# Mutations at the interface of a nanobody and a GP-PDE domain protein

The starting design is a nanobody (VHH) modelled against a GP-PDE domain-containing protein from Bdellovibrionales, of which the sequence here may be a single domain.

Target sequence: MQYIKHRINSLVELEKLPEGLGAELDLRAKSDSIYIHHDPFQSGDDFEDYLKLWVSRKRGTLILNTKEDGLEEEVLNLLGKYSVKDFFFLDTAFPTLVKWSLRKAEKRFAVRISEYEDIQVLNHFRAKLDWVWLDSFSGLPASPEILKQLNGFKVCLVSPELQSYAPEKIQEFKEQLGGYLDAVCTKLPEEWGWQK

Starting nanobody sequence: QVQLVESGGGLVQAGGSLRLSCAASGFTGSIPVMRWYRQAPGKEREWVAAILSDGVSKYYADSVKGRFTISRDNAKNTVYLQMNSLKPEDTAVYYCNVDTKVSIFSREEYWGQGTQVTVSA

The predicted pose of the binder on its target:
Amino acid sequence: MQYIKHRINSLVELEKLPEGLGAELDLRAKSDSIYIHHDPFQSGDDFEDYLKLWVSRKRGTLILNTKEDGLEEEVLNLLGKYSVKDFFFLDTAFPTLVKWSLRKAEKRFAVRISEYEDIQVLNHFRAKLDWVWLDSFSGLPASPEILKQLNGFKVCLVSPELQSYAPEKIQEFKEQLGGYLDAVCTKLPEEWGWQK
Amino acid sequence: QVQLVESGGGLVQAGGSLRLSCAASGFTGSIPVMRWYRQAPGKEREWVAAILSDGVSKYYADSVKGRFTISRDNAKNTVYLQMNSLKPEDTAVYYCNVDTKVSIFSREEYWGQGTQVTVSA
């Protein structure tokens, strides 16, 4: 299972990231550059500088949360420049998801599945994109029936503490979901069984 | 076949200098990043430095900043580590490392055999 550290949004945070861990970060643009920040109307570190530091050590999967639509081509160009191949895009607008997965044959995207998305949406994307972003907003764990329908995708779980649950809920999610996961995005990788 | 061969290790007194080399052969195309690691007896292998193919993007562990300099010769696919102001704590086997593939479930990485550096008090 891949362990992906949530919201590593600065060079300083990336410097402290242990080897082998993945990272999730938030991407925005101004003018002709891509920078890193969760919130709009802010400044942040440069994404190209982040990629240079990314490849200086061994890493896990890179999750690219694009907070603005239309960044994908420039982000892919930068990823290619530094030979970063283990990544996926997150929170992609649905028309953009269709464009890249179905028309441009780029599979390294995630479709979100939670208690609010219709699970049948996966049938449109089978063999067209690689990832499911498995999320829960109302505290309901995914049922075994939902988990069986995720076959054919790599599954990244949103760890419960990221949705305002107490960290103790992680053990319950491990017991219910652990056999179905390819990755977890978390602030607490040790609670998921990661060891240095 | 891909090979990484380190050289330049040895015994040196504290405050001295050594220059390590790692020659890479059997690769097709350019090597995007070349790295140095070290492993002291009874400790985990730790990252020391990295250099990108541009020859100018260089990164160092805090423990070696200002004392070690990484460089590379792209024509020879060789990476160097100039180690100055050596301390007994730098005693370790030094390893060269390169990745050629990165995937979610598999990585092809290459390591050299290592070269011993011993720094006496």
């Amino acid at each position: 299972m891949q362990y992906i550290k949530h919201r590593i949004n600065s060079l300083v945070e990336l410097e402290k990231l242990p080897e082998g861990l993945g990272a999730e970060l938030d991407l925005r643009a101004k003018s002709d550059s891509i920078y890193i920040h969760h919130d709009p109307f802010q400044s942040g570190d440069d994404f190209e500088d982040y990629l240079k530091l990314w490849v200086s050590r061994k890493r896990g999967t890179l999750i690219l949360n694009t907070k603005e639509d239309g960044l994908e081509e420039e982000v892919l160009n930068l990823l290619g420049k530094y030979s970063v191949k283990d990544f996926f895009f997150l929170d992609t607008a649905f028309p953009t998801l269709v464009k890249w997965s179905l028309r441009k044959a780029e599979k390294r995207f995630a479709v979100r599945i939670s208690e609010y998305e219709d699970i049948q949406v996966l049938n449109h994307f089978r063999a067209k994109l690689d990832w499911v972003w498995l999320d829960s907003f109302s505290g309901l764990p995914a049922s075994p029936e939902i988990l069986k329908q995720l076959n054919g995708f790599k599954v990244c779980l949103v760890s419960p503490e990221l949705q305002s649950y107490a960290p103790e809920k992680i053990q319950e999610f491990k017991e219910q979901l652990g056999g179905y996961l390819d990755a977890v995005c978390t602030k607490l990788p040790e609670e998921w069984g990661w060891q240095k | 076949q891909v090979q990484l061969v380190e050289s330049g290790g040895g015994l040196v007194q504290a405050g001295g200098s050594l220059r390590l080399s790692c020659a890479a052969s059997g690769f097709t195309g350019s090597i995007p990043v070349m790295r140095w690691y070290r492993q002291a007896p009874g400790k985990e292998r730790e990252w020391v430095a990295a250099i990108l193919s541009d020859g100018v993007s260089k990164y160092y562990a805090d423990s070696v900043k200002g004392r070690f300099t990484i460089s590379r010769d792209n024509a020879k696919n060789t990476v160097y580590l100039q180690m100055n102001s050596l301390k007994p704590e730098d005693t370790a086997v030094y390893y060269c490392n390169v990745d050629t593939k990165v995937s979610i479930f598999s990585r092809e990485e290459y390591w050299g055999q290592g070269t011993q550096v011993t720094v006496s008090a």

Residues are numbered sequentially along each chain, not by an antibody scheme. The binder's CDR1, CDR2 and framework residue Trp47 meet a target helix bearing Lys52, Leu53, Val55 and Ser56. Binder Tyr37, Glu109 and Trp111 gather around target Lys58 in the following loop, while CDR3 reaches target Asp86, Trp131 and Lys154.

Each round mutates the best design so far, called the parent sequence. All structures and effects on binding come from computation, not experiment.

## Round 1: Arg35 to Tyr and Ile104 to Leu

Mutating Arg35 to Tyr in CDR1 and Ile104 to Leu in CDR3 greatly weakens predicted binding. In the parent sequence, Arg35 hydrogen-bonds to the backbone of target Val55, and Ile104 rests against target Asp86, Trp131 and Lys154. The variant cannot be placed reliably on the target, and either mutation could be responsible.

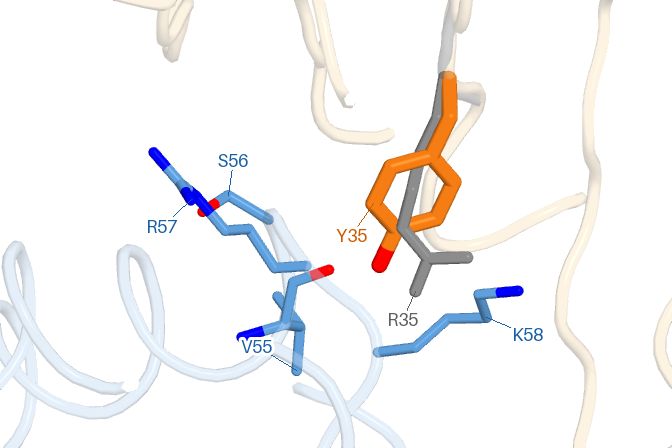
Arg35 to Tyr is overlaid on the earlier pose near target Val55 and Ser56, with the old side chain gray, the new one orange and target residues blue. In every panel, a dashed line is a polar contact in that particular model; some don't hold up in repeat predictions, and the text doesn't count them.

## Round 2: Asp99 to Glu and Phe105 to Asn

For the CDR3 variant with Asp99 to Glu and Phe105 to Asn, predicted binding strength falls sharply. Asp99 originally only grazes target Lys58, while Phe105 lies against target Lys154. No dependable complex emerges. A small amide may replace the aromatic ring poorly, but the longer acid could also contribute.

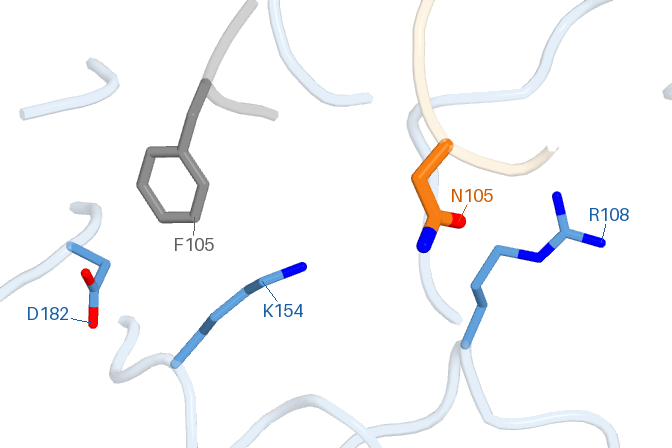
Phe105 to Asn is overlaid on the earlier pose, with target Arg108, Lys154 and Asp182.

## Round 3: Ser57 to Trp and Tyr59 to Asp

Following Ser57 to Trp and Tyr59 to Asp in CDR2, the nanobody is predicted to bind far more weakly. Ser57 sits at the fringe of target Lys52, and Tyr59 covers Lys52, Leu53 and Ser56 on the target helix. The new arrangement is uncertain, leaving both the added bulk and the lost ring as possible causes.

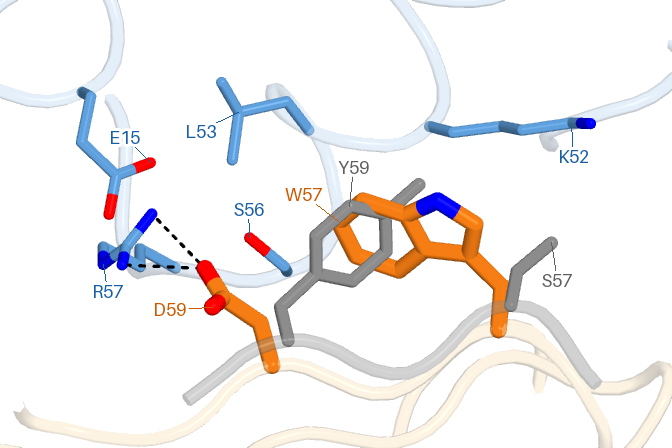
Tyr59 to Asp and Ser57 to Trp appear with target Lys52, Leu53 and Ser56.

## Round 4: Arg35 to Trp and Ser57 to Gln

The variant with Arg35 to Trp and Ser57 to Gln looks, as modelled, like a much worse binder than the parent sequence. It has no convincing placement. Tryptophan may be unable to reproduce arginine's bond to the target Val55 backbone, although glutamine near target Lys52 cannot be ruled out.

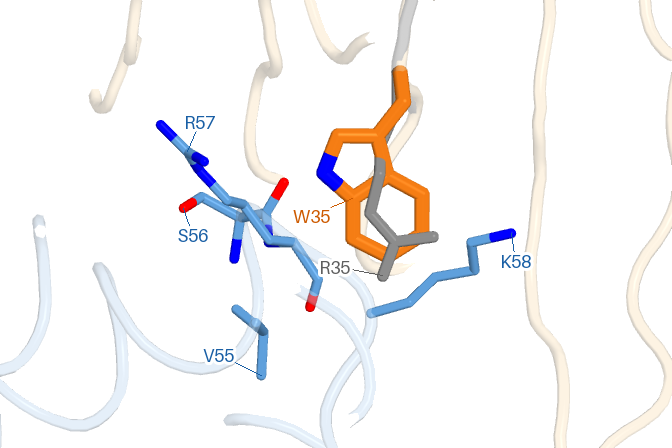
Arg35 to Trp is superimposed on the earlier pose beside target Val55 through Lys58.

## Round 5: Ile104 to Pro

The CDR3 mutation Ile104 to Pro weakens predicted binding. Isoleucine contacts target Asp86, Trp131 and Lys154, whereas the proline's position is unresolved. Proline has less reach and constrains the backbone, so it may disturb either this packing or the shape of the loop.

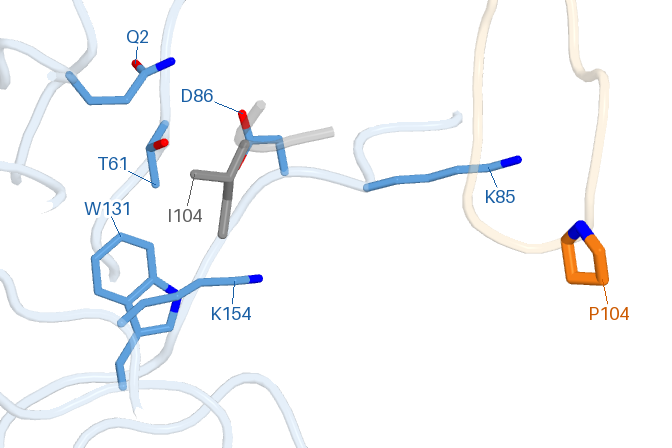
Ile104 to Pro is overlaid on the earlier pose among target Asp86, Trp131 and Lys154.

## Round 6: Ser57 to Tyr

For the Ser57 to Tyr variant, computed binding strength drops steeply, and no reliable pose remains. Serine's marginal contact with target Lys52 hardly explains so large a loss. More plausibly, this CDR2 site accommodates a bulky side chain poorly, which also fits the tryptophan and glutamine variants.

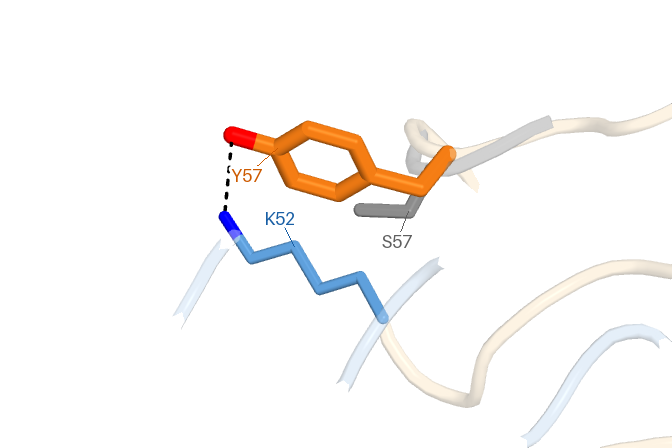
Ser57 to Tyr is shown beside target Lys52.

## Round 7: Ala50 to Thr and Glu109 to Ser

Following Ala50 to Thr in CDR2 and Glu109 to Ser in CDR3, binding is expected to be much weaker. Ala50 fits against target Ser56, and Glu109 forms a salt bridge with target Lys58. The variant's contacts are uncertain, but threonine could crowd the helix, and serine lacks the charge to pair with lysine.

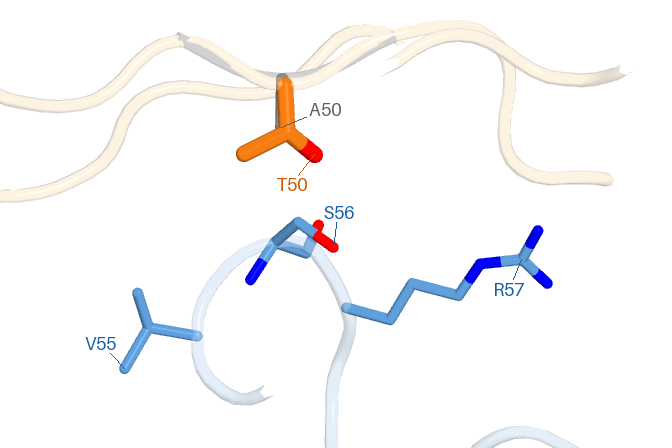
Ala50 to Thr is superimposed on the earlier pose near target Val55, Ser56 and Arg57.

## Round 8: Arg35 to Phe and Ser103 to Asn

The variant with Arg35 to Phe and Ser103 to Asn is predicted to be a far poorer binder than the parent sequence, with no well-defined complex. Phenylalanine's side chain cannot hydrogen-bond to the target Val55 backbone. Ser103 in CDR3 only brushes target Asp86, though its replacement might still alter the loop.

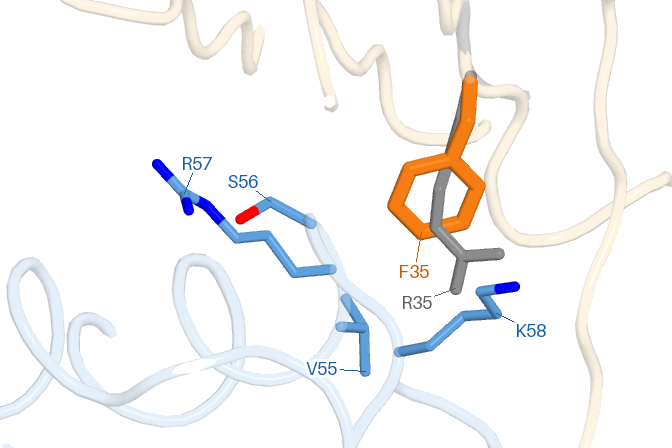
Arg35 to Phe is overlaid on the earlier pose beside target Val55 through Lys58.

## Round 9: Ser57 to Asp and Glu109 to Asp

Mutating Ser57 to Asp and Glu109 to Asp strengthens predicted binding. Where serine scarcely reaches target Lys52, Asp57 lies against it and forms a salt bridge. Asp109, though shorter than glutamate, keeps the bridge to target Lys58. The new charge pair, made with little added bulk, is a plausible explanation, but neither mutation is tested alone. Both enter the parent sequence.

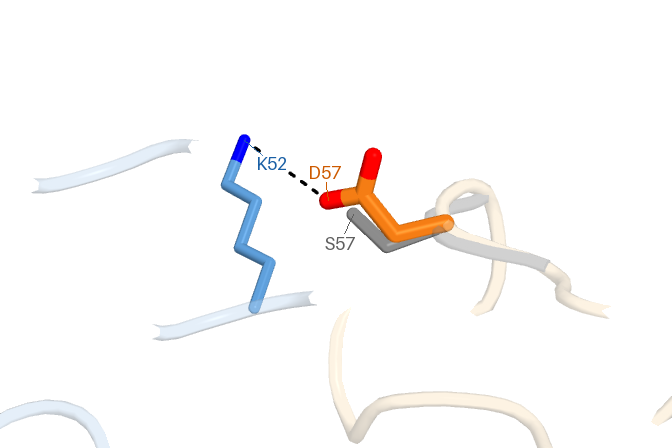
Ser57 to Asp is shown beside target Lys52.

## Round 10: Pro32 to Leu and Arg107 to Ser

For the variant with Pro32 to Leu in CDR1 and Arg107 to Ser in CDR3, predicted binding strength grows. Pro32 contacts target Ser83, whereas Leu32 meets target Tyr82, whose ring suits a nonpolar partner. Arg107 by now only grazes target Lys58, and Ser107 lightly touches target Ser83 and Lys85.

The nanobody also shifts, so that its Asp99 forms a salt bridge with target Lys58 and its Lys101 hydrogen-bonds to the target Gly80 backbone. The benefit may come from this wider rearrangement. Both mutations are carried forward.

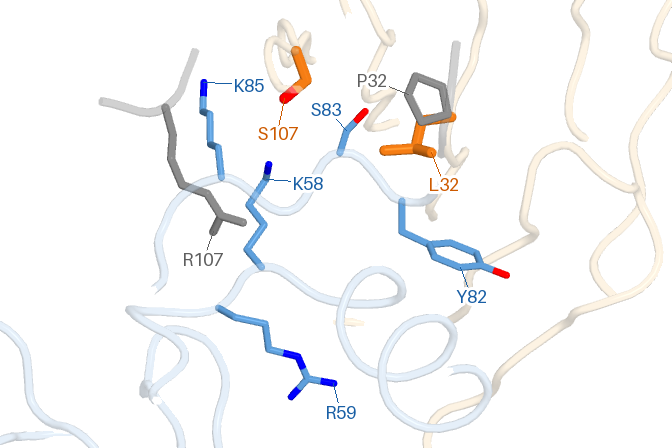
Pro32 to Leu and Arg107 to Ser appear with target Lys58, Tyr82, Ser83 and Lys85.

## Round 11: Ser107 to Asp

Following Ser107 to Asp, the nanobody is predicted to bind about as strongly as before. Serine's faint contacts with target Ser83 and Lys85 disappear, and aspartate finds no lasting partner. Binder Asp99 also loses its bridge to target Lys58, at no evident net cost. The parent sequence keeps Ser107.

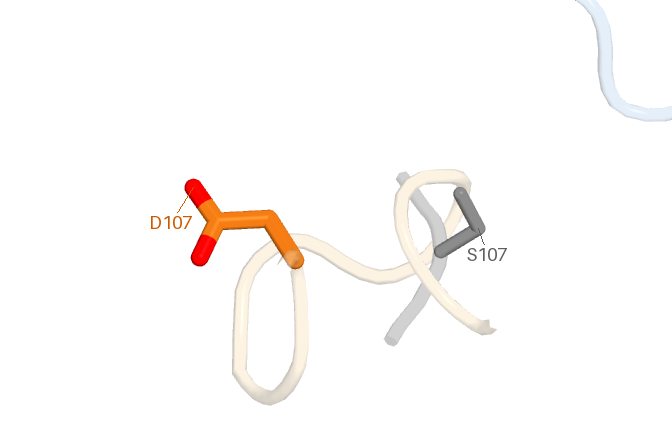
Ser107 to Asp is shown with the old binder overlaid on the new pose and no target residue near enough to draw.

## Round 12: Leu52 to Tyr and Ser103 to Thr

The variant with Leu52 to Tyr and Ser103 to Thr looks like a much worse binder in the predictions. Binder Leu52 in CDR2 rests on target Lys52, while Ser103 just reaches target Ser83. A larger ring might crowd the helix, but with paired mutations and no trustworthy pose, the cause stays open.

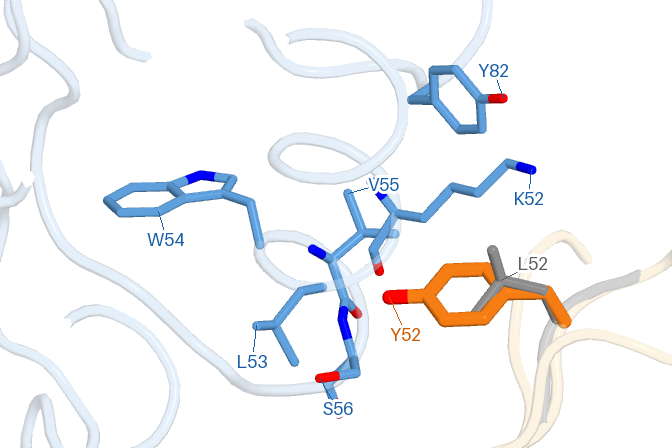
Leu52 to Tyr is superimposed on the earlier pose near target Lys52, Val55 and Tyr82.

## Round 13: Tyr59 to Glu and Lys101 to Arg

Mutating Tyr59 to Glu in CDR2 and Lys101 to Arg in CDR3 severely weakens predicted binding. Tyr59 normally spans target Lys52, Leu53 and Ser56, and Lys101 bonds to the target Gly80 backbone. The new contacts cannot be assigned. As in round 3, an acid may substitute poorly for the broad ring despite the nearby lysine, although the second mutation again clouds the inference.

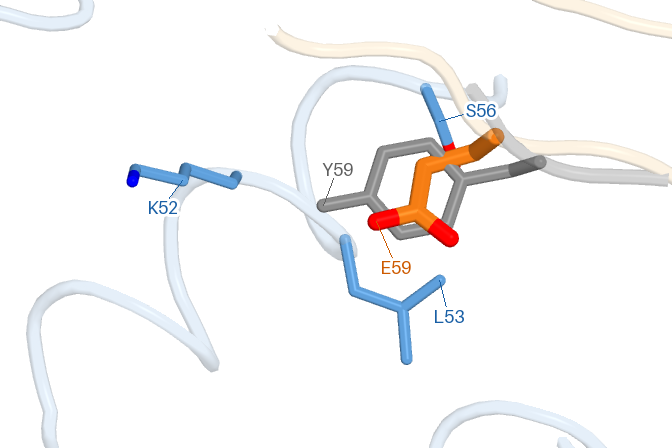
Tyr59 to Glu is shown with target Lys52, Leu53 and Ser56.

## Round 14: Lys101 to Pro

For the Lys101 to Pro variant, computed binding strength rises. The hydrogen bond to target Gly80 gives way to proline packing against target Lys85, which also gains a hydrogen bond from the binder's Ser103 backbone. Binder Tyr37 now lies against target Lys58 and bonds to its backbone, while binder Arg35 loses its packing against target Ser56.

Proline may hold CDR3 in a suitable shape, and it removes a positive charge near a lysine-rich surface. The mutation joins the parent sequence.

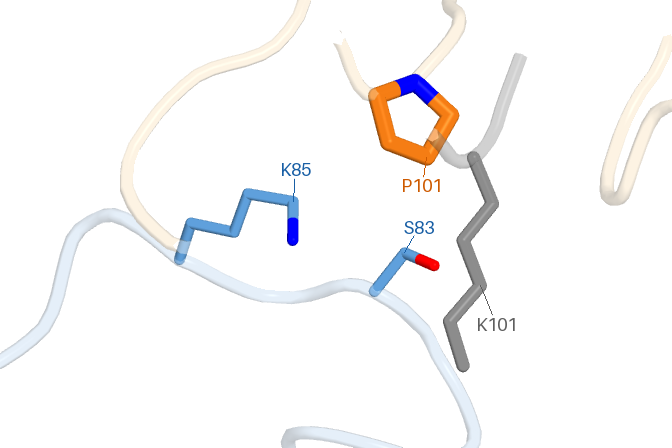
Lys101 to Pro appears near target Ser83 and Lys85, with the old binder overlaid on the new pose.

## Round 15: Asp99 to Asn and Ser103 to Gly

Following Asp99 to Asn and Ser103 to Gly, predicted binding is far weaker and the pose becomes uncertain. Asparagine removes the charge that pairs with target Lys58, and glycine may loosen the backbone that bonds to target Lys85. Since round 11 tolerates losing the Asp99 bridge, that loss alone may not account for the result.

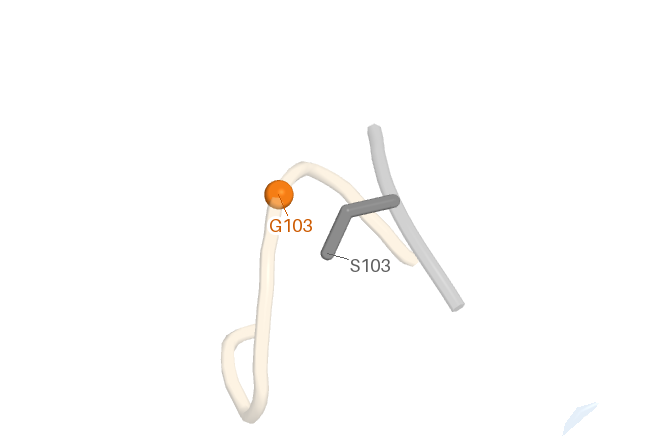
Ser103 to Gly is overlaid on the earlier pose, with no target residue close enough to show.

## Round 16: Arg35 to Glu and Ser106 to Trp

The variant with Arg35 to Glu and Ser106 to Trp is modelled as a far worse binder than the parent sequence. Arg35 sits near the like charge of target Lys58, but it also donates hydrogen bonds to the backbone of target Val55 and Ser56, which a carboxylate cannot do. Tryptophan adds bulk where Ser106 in CDR3 only skims target Lys85. The variant has no clear placement, and either change could matter.

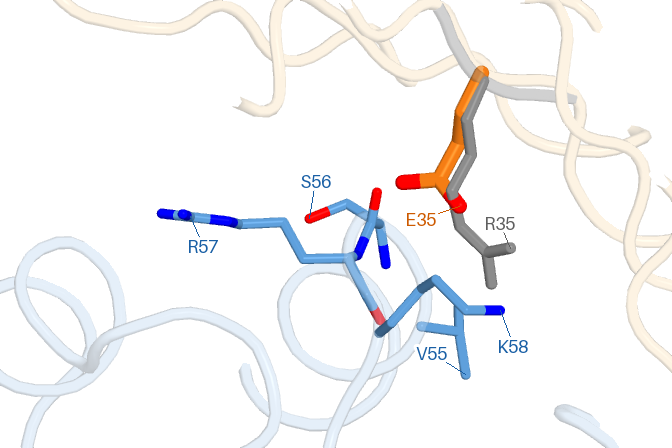
Arg35 to Glu is superimposed on the earlier pose beside target Val55 through Lys58.

## Round 17: Ile104 to Lys

The CDR3 mutation Ile104 to Lys leaves predicted binding essentially unchanged. Ile104 now makes only glancing contact with target Lys85 and Arg108. Lys104 hydrogen-bonds to target Lys85 through its own backbone, a gain perhaps offset by bringing like charges together. The parent sequence keeps isoleucine.

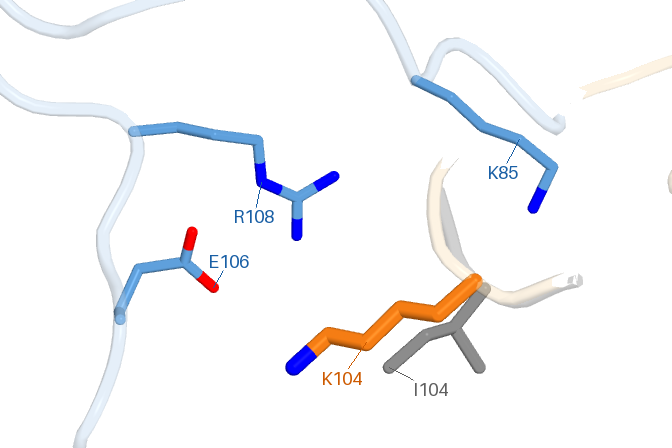
Ile104 to Lys is shown with target Lys85, Glu106 and Arg108.

## The resulting design and the target's preferences

The best design is that of round 14, carrying Pro32 to Leu, Ser57 to Asp, Lys101 to Pro, Arg107 to Ser and Glu109 to Asp. It is predicted to bind far better than the starting design, with a confidently modelled interface.

Final nanobody sequence: QVQLVESGGGLVQAGGSLRLSCAASGFTGSILVMRWYRQAPGKEREWVAAILSDGVDKYYADSVKGRFTISRDNAKNTVYLQMNSLKPEDTAVYYCNVDTPVSIFSSEDYWGQGTQVTVSA

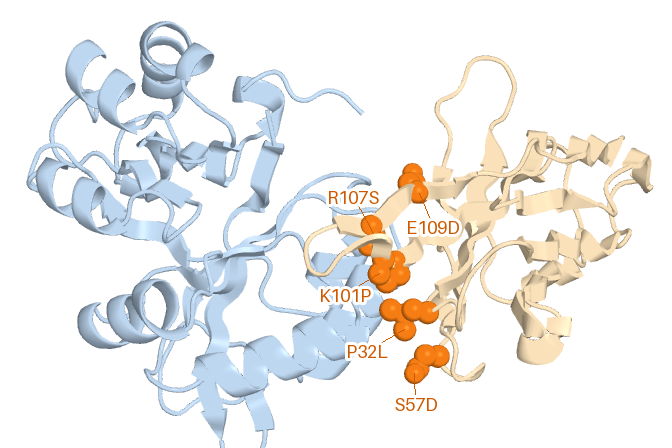
The final complex shows the target in pale blue, the binder in pale orange and side chains that differ from the start as orange spheres.

The predictions favor a binder that meets this lysine-rich surface with short, well-placed acids: aspartate at binder position 57 for target Lys52, and at 99 and 109 for target Lys58, which framework Tyr37 and Trp111 also flank. An acid without a partner, as at binder position 107, brings no gain.

Along the target helix, they favor keeping binder Arg35 and Trp47 for hydrogen bonds to the backbone, a small Ala50, aliphatic Val33 and Leu52, and aromatic Tyr59. Nearby, binder Leu32 against target Tyr82 and binder Pro101 against target Lys85 supply nonpolar packing, while binder Ser103 and Phe105 engage target Lys85 and Arg108, respectively. Only the benefit of Pro101 is isolated, and the other preferences rest on paired mutations or modelled contacts.

The predictions disfavor a bulky ring at binder position 57 and, in the starting pose, proline at 104. With less certainty about the individual mutations, they also argue against aromatic or acidic residues at binder position 35, acids at 59, larger side chains at 50 and 52, and replacing Asp99 or Ser103.